# A minibinder for the flagellar protein FliS

The target was FliS, a helical flagellar protein from an unclassified member of the Planctomycetota. The site spanned several of its helices and the loops between them, with hydrophobic patches bordered by charged side chains.

Target sequence: MSSKNPVAAYQETSLESAPPIKIVRLLYQSAIRRMEQARRLELPAQVAAFNEAIAKSDAIVTELRFSLDHSHSPDLCQRLEGLYLFVEERLGLAMGERNGEHLLPALTVMRTLLDAWEQVELQVGQAA

The starting design was a 76-residue minibinder that met this surface with three helices.

Starting sequence: QISYFDAFLALLDRLDGNPPGGLGEFLADRRDDDDDDDDRRRRRRRRRREAKREAGEKGLAAYLRRIARRFRAARR

The two are predicted to dock like this:
Amino acid sequence: MSSKNPVAAYQETSLESAPPIKIVRLLYQSAIRRMEQARRLELPAQVAAFNEAIAKSDAIVTELRFSLDHSHSPDLCQRLEGLYLFVEERLGLAMGERNGEHLLPALTVMRTLLDAWEQVELQVGQAA
Amino acid sequence: QISYFDAFLALLDRLDGNPPGGLGEFLADRRDDDDDDDDRRRRRRRRRREAKREAGEKGLAAYLRRIARRFRAARR
């Protein structure tokens, strides 16, 4: 039962009103953190936690890809789609081969994209 | 003044210049490229500068809003 915690209710209301760019940044940070966590786990002893972290990161990346609308910015969407598909391939390889080294190139892609979104967030905040 | 859409694209271009392991091969399988062009070729993109920048910014903003909307719905 989710009892009414005033702090928890307040936090959820703040997320409901958060600017979209902040939500996207948090999603990227979560996906990156889970990939980093997966790389720190001992295999095979922690394979269940490894698979769970990868699956959660994969769900975020897939959602980011499925949110693309190619009708507005087809060139940008094609570039992002290719990058997201690469990351998804690496997540699948890491899980299937039980080898977190596959995640290193995916992390580079995601970190570069996060930096790009952070630059957007800074410029929008400065313009306001 | 450079729009945030153009700044975002410039950051993505860094991946093209220094792709992490396997990305270059992966993207090559998906494209039919041939550009060895220098910076003189990029000048042709300026003909659509303002209208393209404004459309790109609207598309990016719509993408961000769509992500946020789907994130909030998935929390149900």

All structures and binding effects here were model predictions, and experiments might show otherwise. Each variant carried one or more swaps made in the incumbent, the best design up to that point, and was compared with it.

## Helix 1, its adjoining loop and helix 3

The swap D16P gave much lower predicted affinity. In the incumbent, D16 on helix 1 formed a salt bridge with target R79, whereas the variant could not be placed reliably on FliS. Proline has neither a negative charge nor a backbone amide hydrogen, so it may have both removed the salt bridge and disturbed the helix.

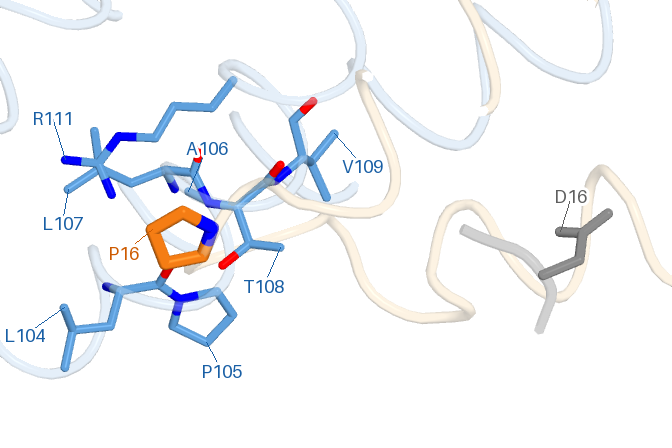
D16P overlaid on the incumbent's pose near target P105, T108 and V109, with the old side chain gray, the new one orange and target residues blue. Dashes in these pictures mark polar contacts in a single prediction; the discussion ignores those that don't recur across predictions.

With Y4N, L9F and I67E together, predicted affinity was lower. Binder Y4 had rested against target V120 and Q123, L9 had only grazed target L76 and R79, and I67 on helix 3 had covered target V24 and L64. The new binding mode was uncertain. Removing the ring at position 4 or putting a charge against hydrophobic residues could each have been costly.

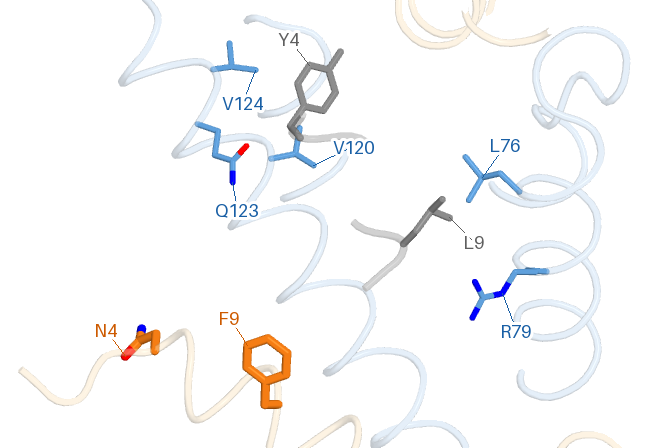
Y4N and L9F overlaid on the incumbent's pose, with target L76, R79, V120 and Q123.

Combining D16N, P20Y and R75Y left predicted affinity far lower. Binder D16 had paired with target R79, the binder's loop residue P20 had lain against target P105 and T108, and R75 on helix 3 had hardly reached FliS. No dependable complex emerged. Neutralizing the aspartate and reshaping the loop were both plausible causes.

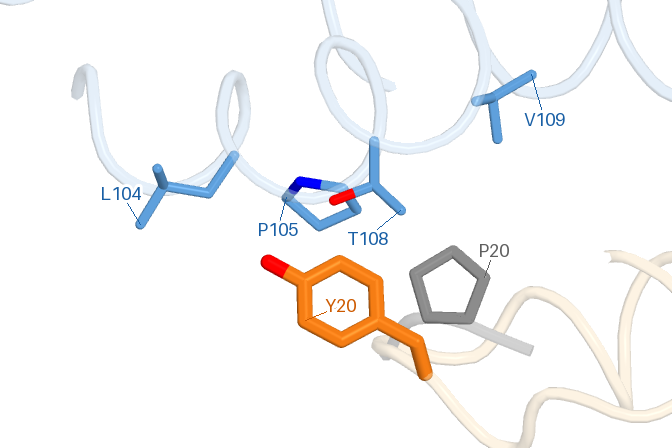
Binder P20Y beside target L104, P105, T108 and V109.

## The target-facing sides of helices 2 and 3

Predicted affinity was essentially unchanged by Y63F, and the incumbent stayed. Binder Y63, on helix 3, had hydrogen-bonded to target Y84 and the backbone of target L64. Phenylalanine lost those bonds but still nestled among target L64, S67, L68 and W117, while contacts appeared elsewhere, including binder A62 with target D69. The ring therefore seemed to matter more than its hydroxyl.

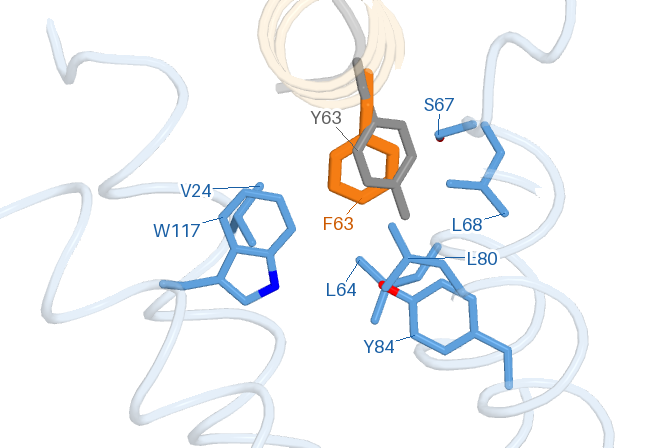
Y63F among target L64, S67, L68, Y84 and W117.

A variant carrying L60Y, F71Y and R72K had lower predicted affinity. Along helix 3, L60 had contacted target L76 and W117, F71 had covered target I23 and L27, and R72 had hydrogen-bonded to the target backbone at L15, E16 and A18. The tyrosines may have brought hydroxyls into hydrophobic surroundings, but with the variant's placement unresolved, no single swap could be blamed.

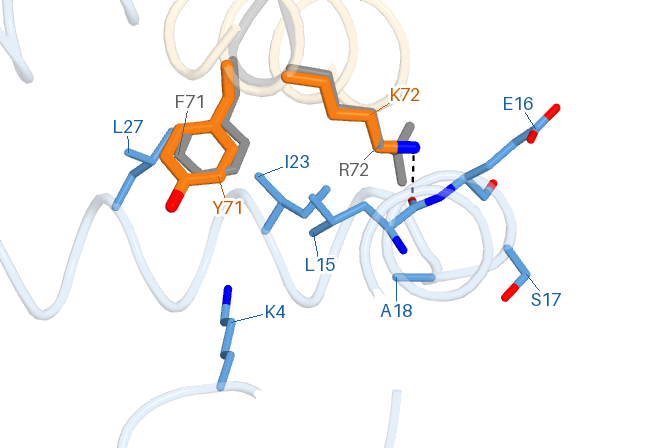
R72K and F71Y near target L15, E16, A18, I23 and L27.

On its own, F26R lowered predicted affinity. Binder F26, on helix 2, had lain across target L85, F86 and E89. Arginine could in principle pair with that glutamate, but no well-defined complex was predicted. The neighbouring leucine and phenylalanine probably suited an aromatic partner better than a charged one.

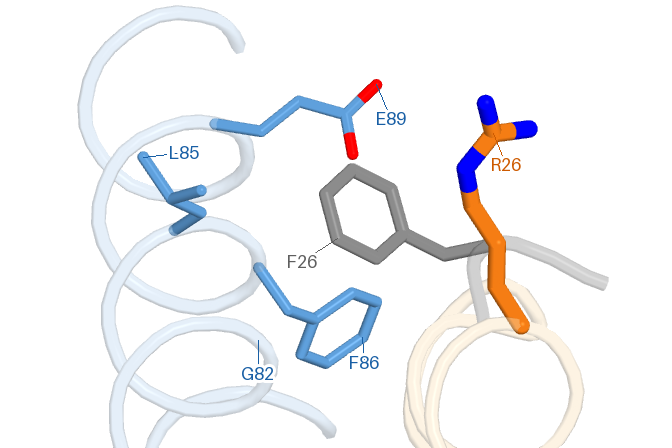
F26R overlaid on the incumbent's pose, facing target L85, F86 and E89.

The charge reversal R66E left predicted affinity about the same and was not kept. Both side chains touched target S67 from helix 3, and the variant added packing between binder Y63 and target Y84 and between binder R70 and target F66. The sign of the charge at position 66 apparently mattered little in this design.

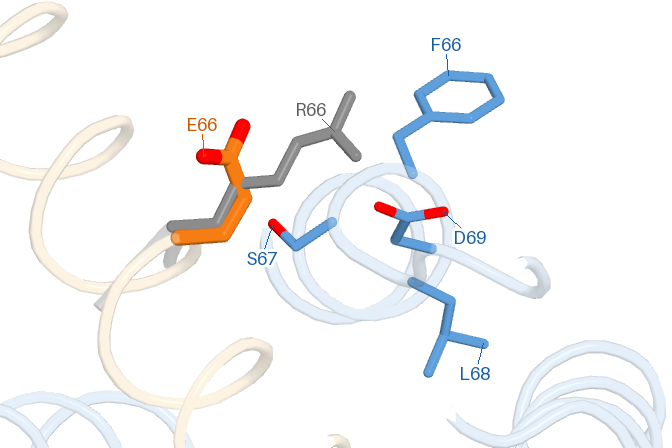
R66E alongside target F66, S67, L68 and D69.

One residue along, I67P made predicted affinity much lower. The isoleucine had fitted against target V24 and L64, and the variant found no convincing position on FliS. Besides shrinking a hydrophobic side chain, proline probably kinked helix 3, which could have displaced the neighbouring interface residues too.

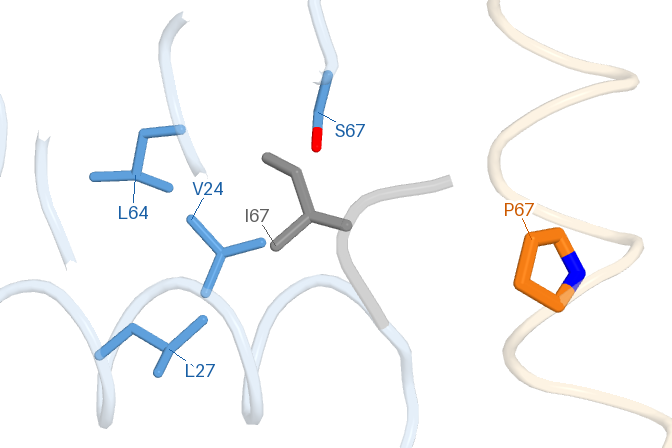
I67P overlaid on the incumbent's pose, with target V24, L27, L64 and S67.

## Contacts across the three helices

Predicted affinity was far lower after A7S, L12Y and F26H. Binder A7 had only skimmed target Q123, but L12 had leaned on target R79 and hydrogen-bonded to it through the binder backbone, and F26 had covered the patch around target F86. The new contacts could not be established. Crowding at position 12 or a smaller, more polar ring at 26 may have contributed.

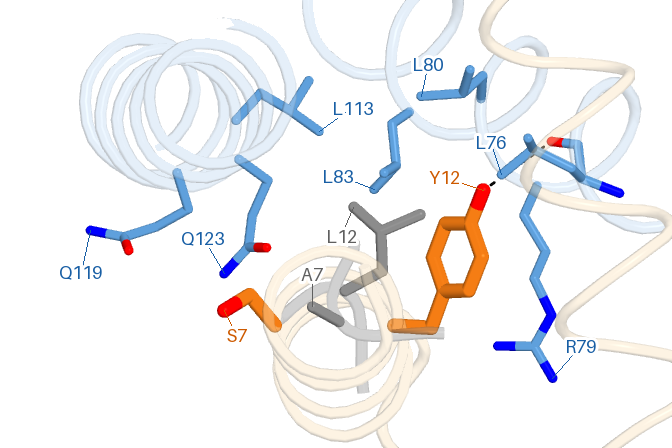
L12Y and A7S near target L76, R79, L83, Q119 and Q123.

Tried alone, R72K made no appreciable difference to predicted affinity, so the incumbent stood. Lysine still touched target E16 and bonded to its backbone, but lost arginine's hydrogen bonds to target L15 and A18. Those bonds seemed dispensable, which suggested that the earlier loss with L60Y, F71Y and R72K involved one or both tyrosines.

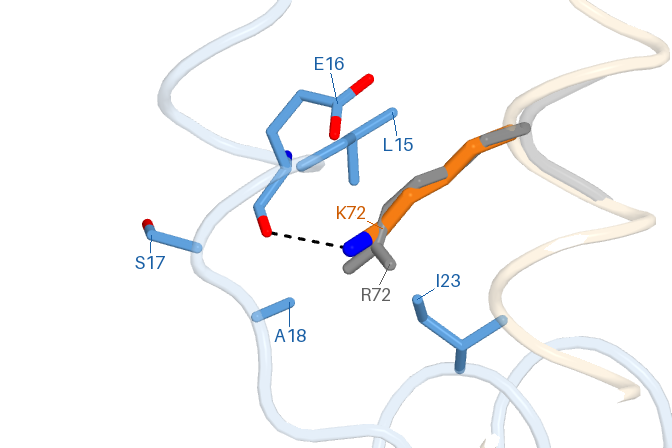
R72K beside target L15, E16, S17 and A18.

The swaps F5K, P20V and F26L together produced much lower predicted affinity. Binder F5 had met target L76, binder P20 had met target P105 and T108, and binder F26 had met target L85, F86 and E89. How the variant would sit was unclear. Lost aromatic surface and a looser loop were possible reasons, but their effects could not be separated.

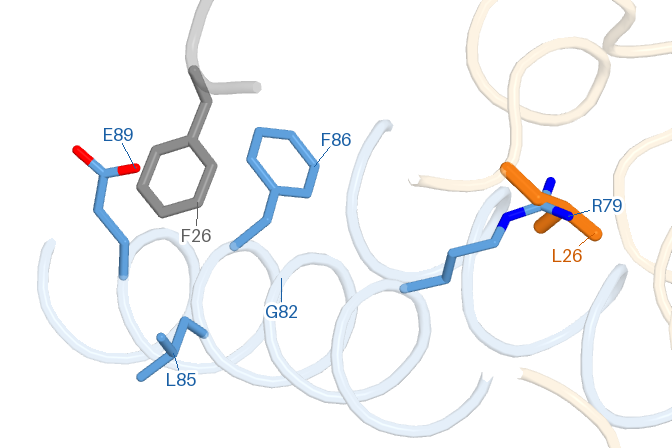
F26L overlaid on the incumbent's pose, with target G82, L85, F86 and E89.

For L27G, F71E and R72Q, predicted affinity came out lower. Binder L27, on helix 2, had sat over target G82, where the absence of a side chain leaves room for a partner. Glycine would leave that space empty, glutamate at 71 would face hydrophobic target I23 and L27, and glutamine at 72 would remove a positive charge near target E16. Without a trustworthy structure, these remained inferences.

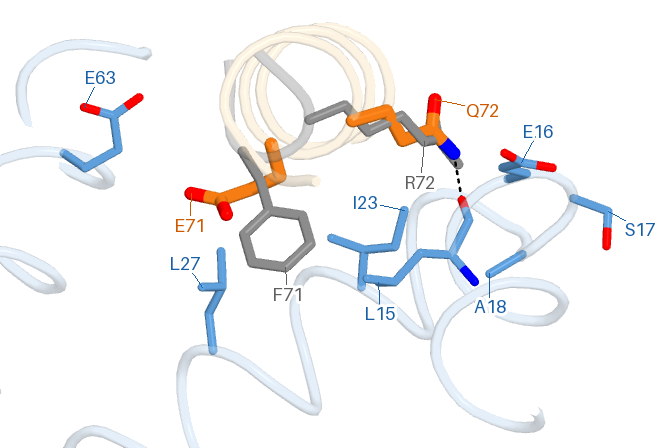
F71E and R72Q near target E16, A18, I23 and L27.

## Helices 1 and 3 against the target helices

With L11A, predicted affinity was higher, and this variant became the incumbent. On helix 1, leucine had contacted target A116 and Q119, whereas alanine touched target T112. Nearby, binder F8 gained contact with target L113 and lost it with V120. The smaller side chain, which also favors helix formation, may have let helix 1 settle more comfortably against FliS.

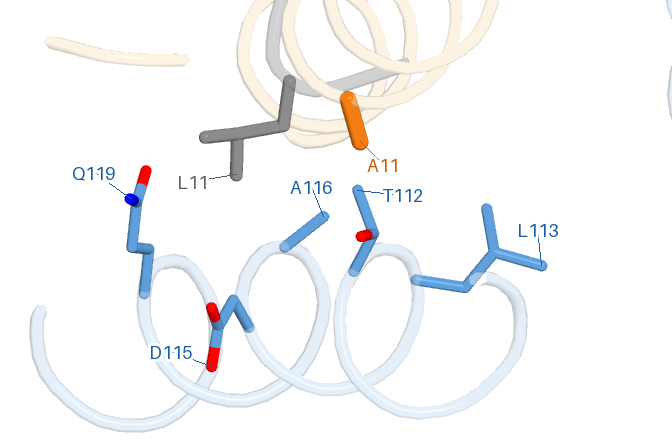
L11A facing target T112, L113, A116 and Q119.

Adding L12T, R72D and A74D to the new incumbent lowered predicted affinity. Binder T12 stayed against target R79 and hydrogen-bonded to it, while position 74 made no lasting contact before or after. Binder D72 lost the bonds to the target backbone and only brushed target E16, and binder L60 parted from target W117. A short, acidic side chain seemed a poor match for backbone carbonyls and a glutamate, although R72D was not tested alone.

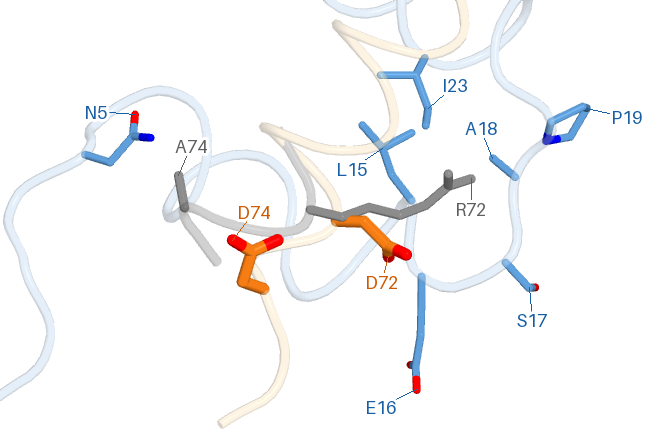
R72D and A74D with target L15, E16, S17 and A18.

The single swap A68Y gave lower predicted affinity. Like alanine, tyrosine touched target P20 and I23, but its neighbours on helix 3 lost contacts: R65 with target P20, I67 with target L64, and Y63 with target L80. Others appeared, including binder Y4 with target V124. The bulky ring may have nudged helix 3 out of its close fit.

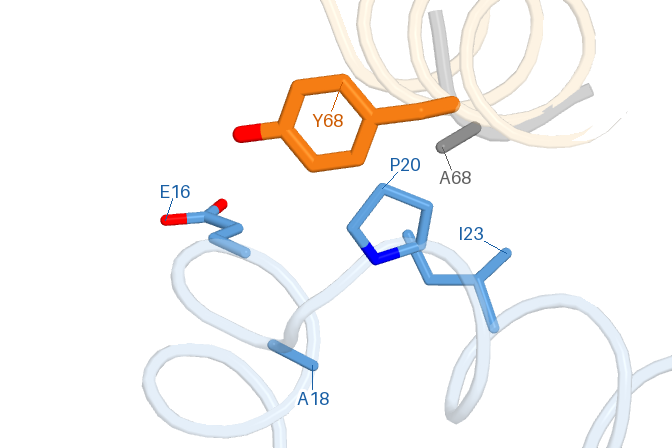
A68Y beside target E16, A18, P20 and I23.

Predicted affinity was lower with R66W. In this incumbent, binder R66 touched target S67 and formed a salt bridge with target D69. Tryptophan lost the bridge and scarcely reached S67, while binder L60 lost target W117 and binder F5 replaced F8 against target L76. Since glutamate had been tolerated here earlier, the large hydrophobic ring was a likelier problem than the missing positive charge alone.

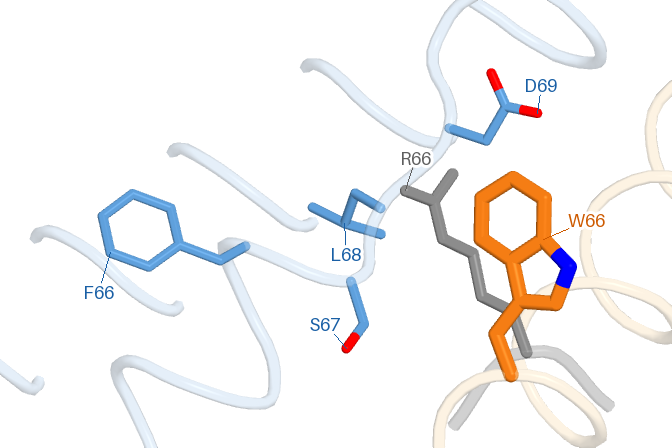
R66W near target F66, S67, L68 and D69.

The Y63K variant had far lower predicted affinity. Tyrosine had been surrounded by target L64, S67, L68 and L80 and hydrogen-bonded to target Y84, but with lysine no reliable arrangement was found. Read alongside the neutral Y63F, this suggested that the pocket could spare the hydroxyl but could not accept a flexible, charged chain in place of the ring.

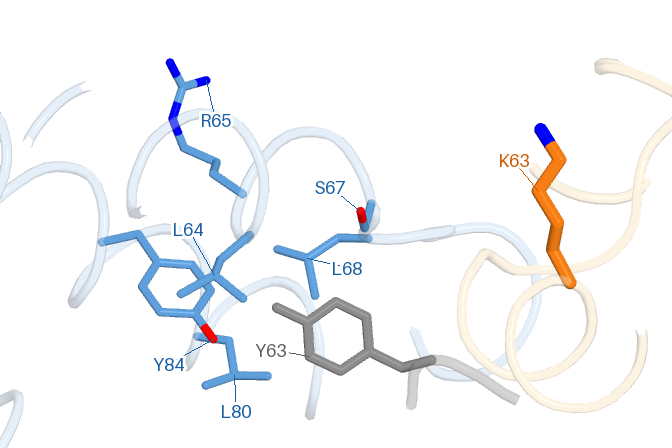
Y63K overlaid on the incumbent's pose, among target L64, S67, L68, L80 and Y84.

## The surface around target V120

Together, I2L, G59A and L64M gave higher predicted affinity, and all three were carried forward. Binder position 2 remained at the fringe of target Q123, and A59 on helix 3 only glanced off target S73 and L76. Binder M64 kept leucine's contacts with target I21, V24 and W117 and also reached target P20 and V120. Flexible methionine may have filled this hollow better, and alanine may have steadied the helix, but neither swap was isolated. Binder Y63 lost target L80 here too, so that contact alone was unlikely to explain the earlier declines.

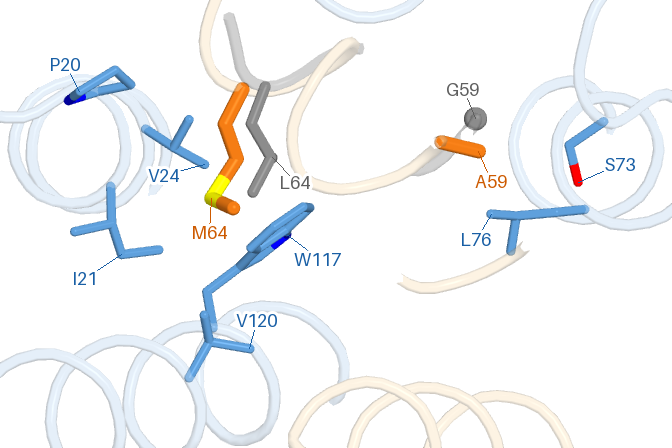
L64M and G59A with target P20, I21, V24, S73, L76, W117 and V120.

Predicted affinity was higher with Y4W, which was kept. Like tyrosine, tryptophan on helix 1 lay against target V120, and its backbone hydrogen-bonded to target Q123. It also packed against that glutamine, while binder M64 lost contact with target P20. The broader indole ring probably covered this stretch of target helix more fully.

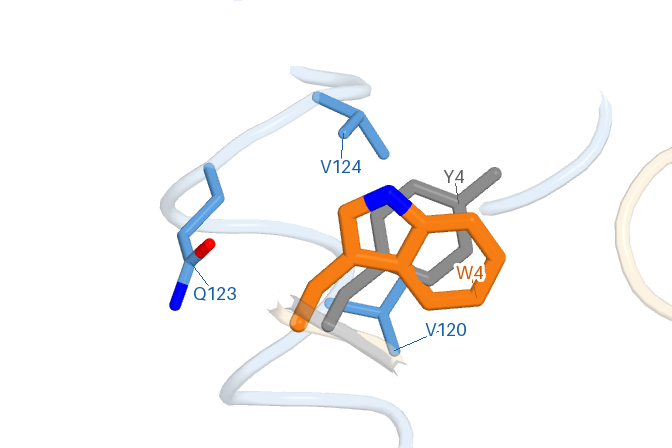
Y4W beside target V120, Q123 and V124.

## The whole interface

The best design combined I2L, Y4W, L11A, G59A and L64M. Its predicted affinity was much higher than that of the starting design, and its interface was modelled with confidence.

Final sequence: QLSWFDAFLAALDRLDGNPPGGLGEFLADRRDDDDDDDDRRRRRRRRRREAKREAGEKALAAYMRRIARRFRAARR

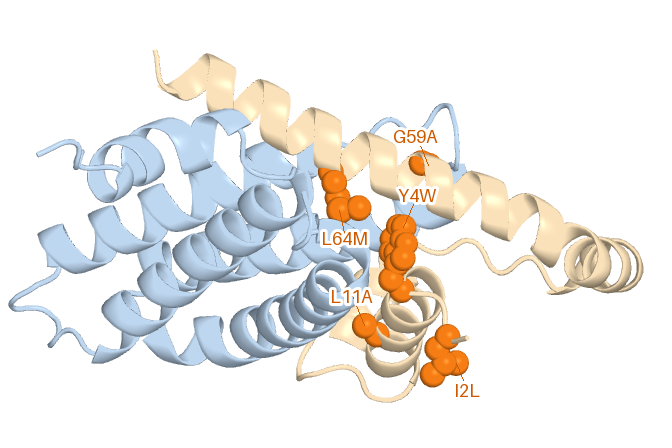
The final complex, with the target pale blue, the binder pale orange and side chains that differ from the start as orange spheres.

The predictions favored a hydrophobic face with side chains sized to their positions. Single swaps supported a large aromatic at binder position 4, small residues at 11 and 68, phenylalanine over arginine at 26, and either tyrosine or phenylalanine at 63. Methionine at 64 and alanine at 59 were favored only as part of a group. Binder F5, F8, L15, L23, L27, L60, I67 and F71 supplied much of the remaining modelled packing, although most were never varied alone.

Around that face, the favored design placed binder D13 and D16 against target R79, and binder R30, K52, R70 and R75 against target E81, D75, E63 and E16, respectively. Binder position 72 accepted either arginine or lysine as a donor to the target backbone, and position 66 tolerated either charge in the starting design.

The predictions argued against proline at helical positions 16 and 67, positive charges in place of the rings at 26 and 63, and bulky aromatics at 66 and 68. Overall, they favored intact helices, with large side chains where FliS left room and small ones where binder and target ran close.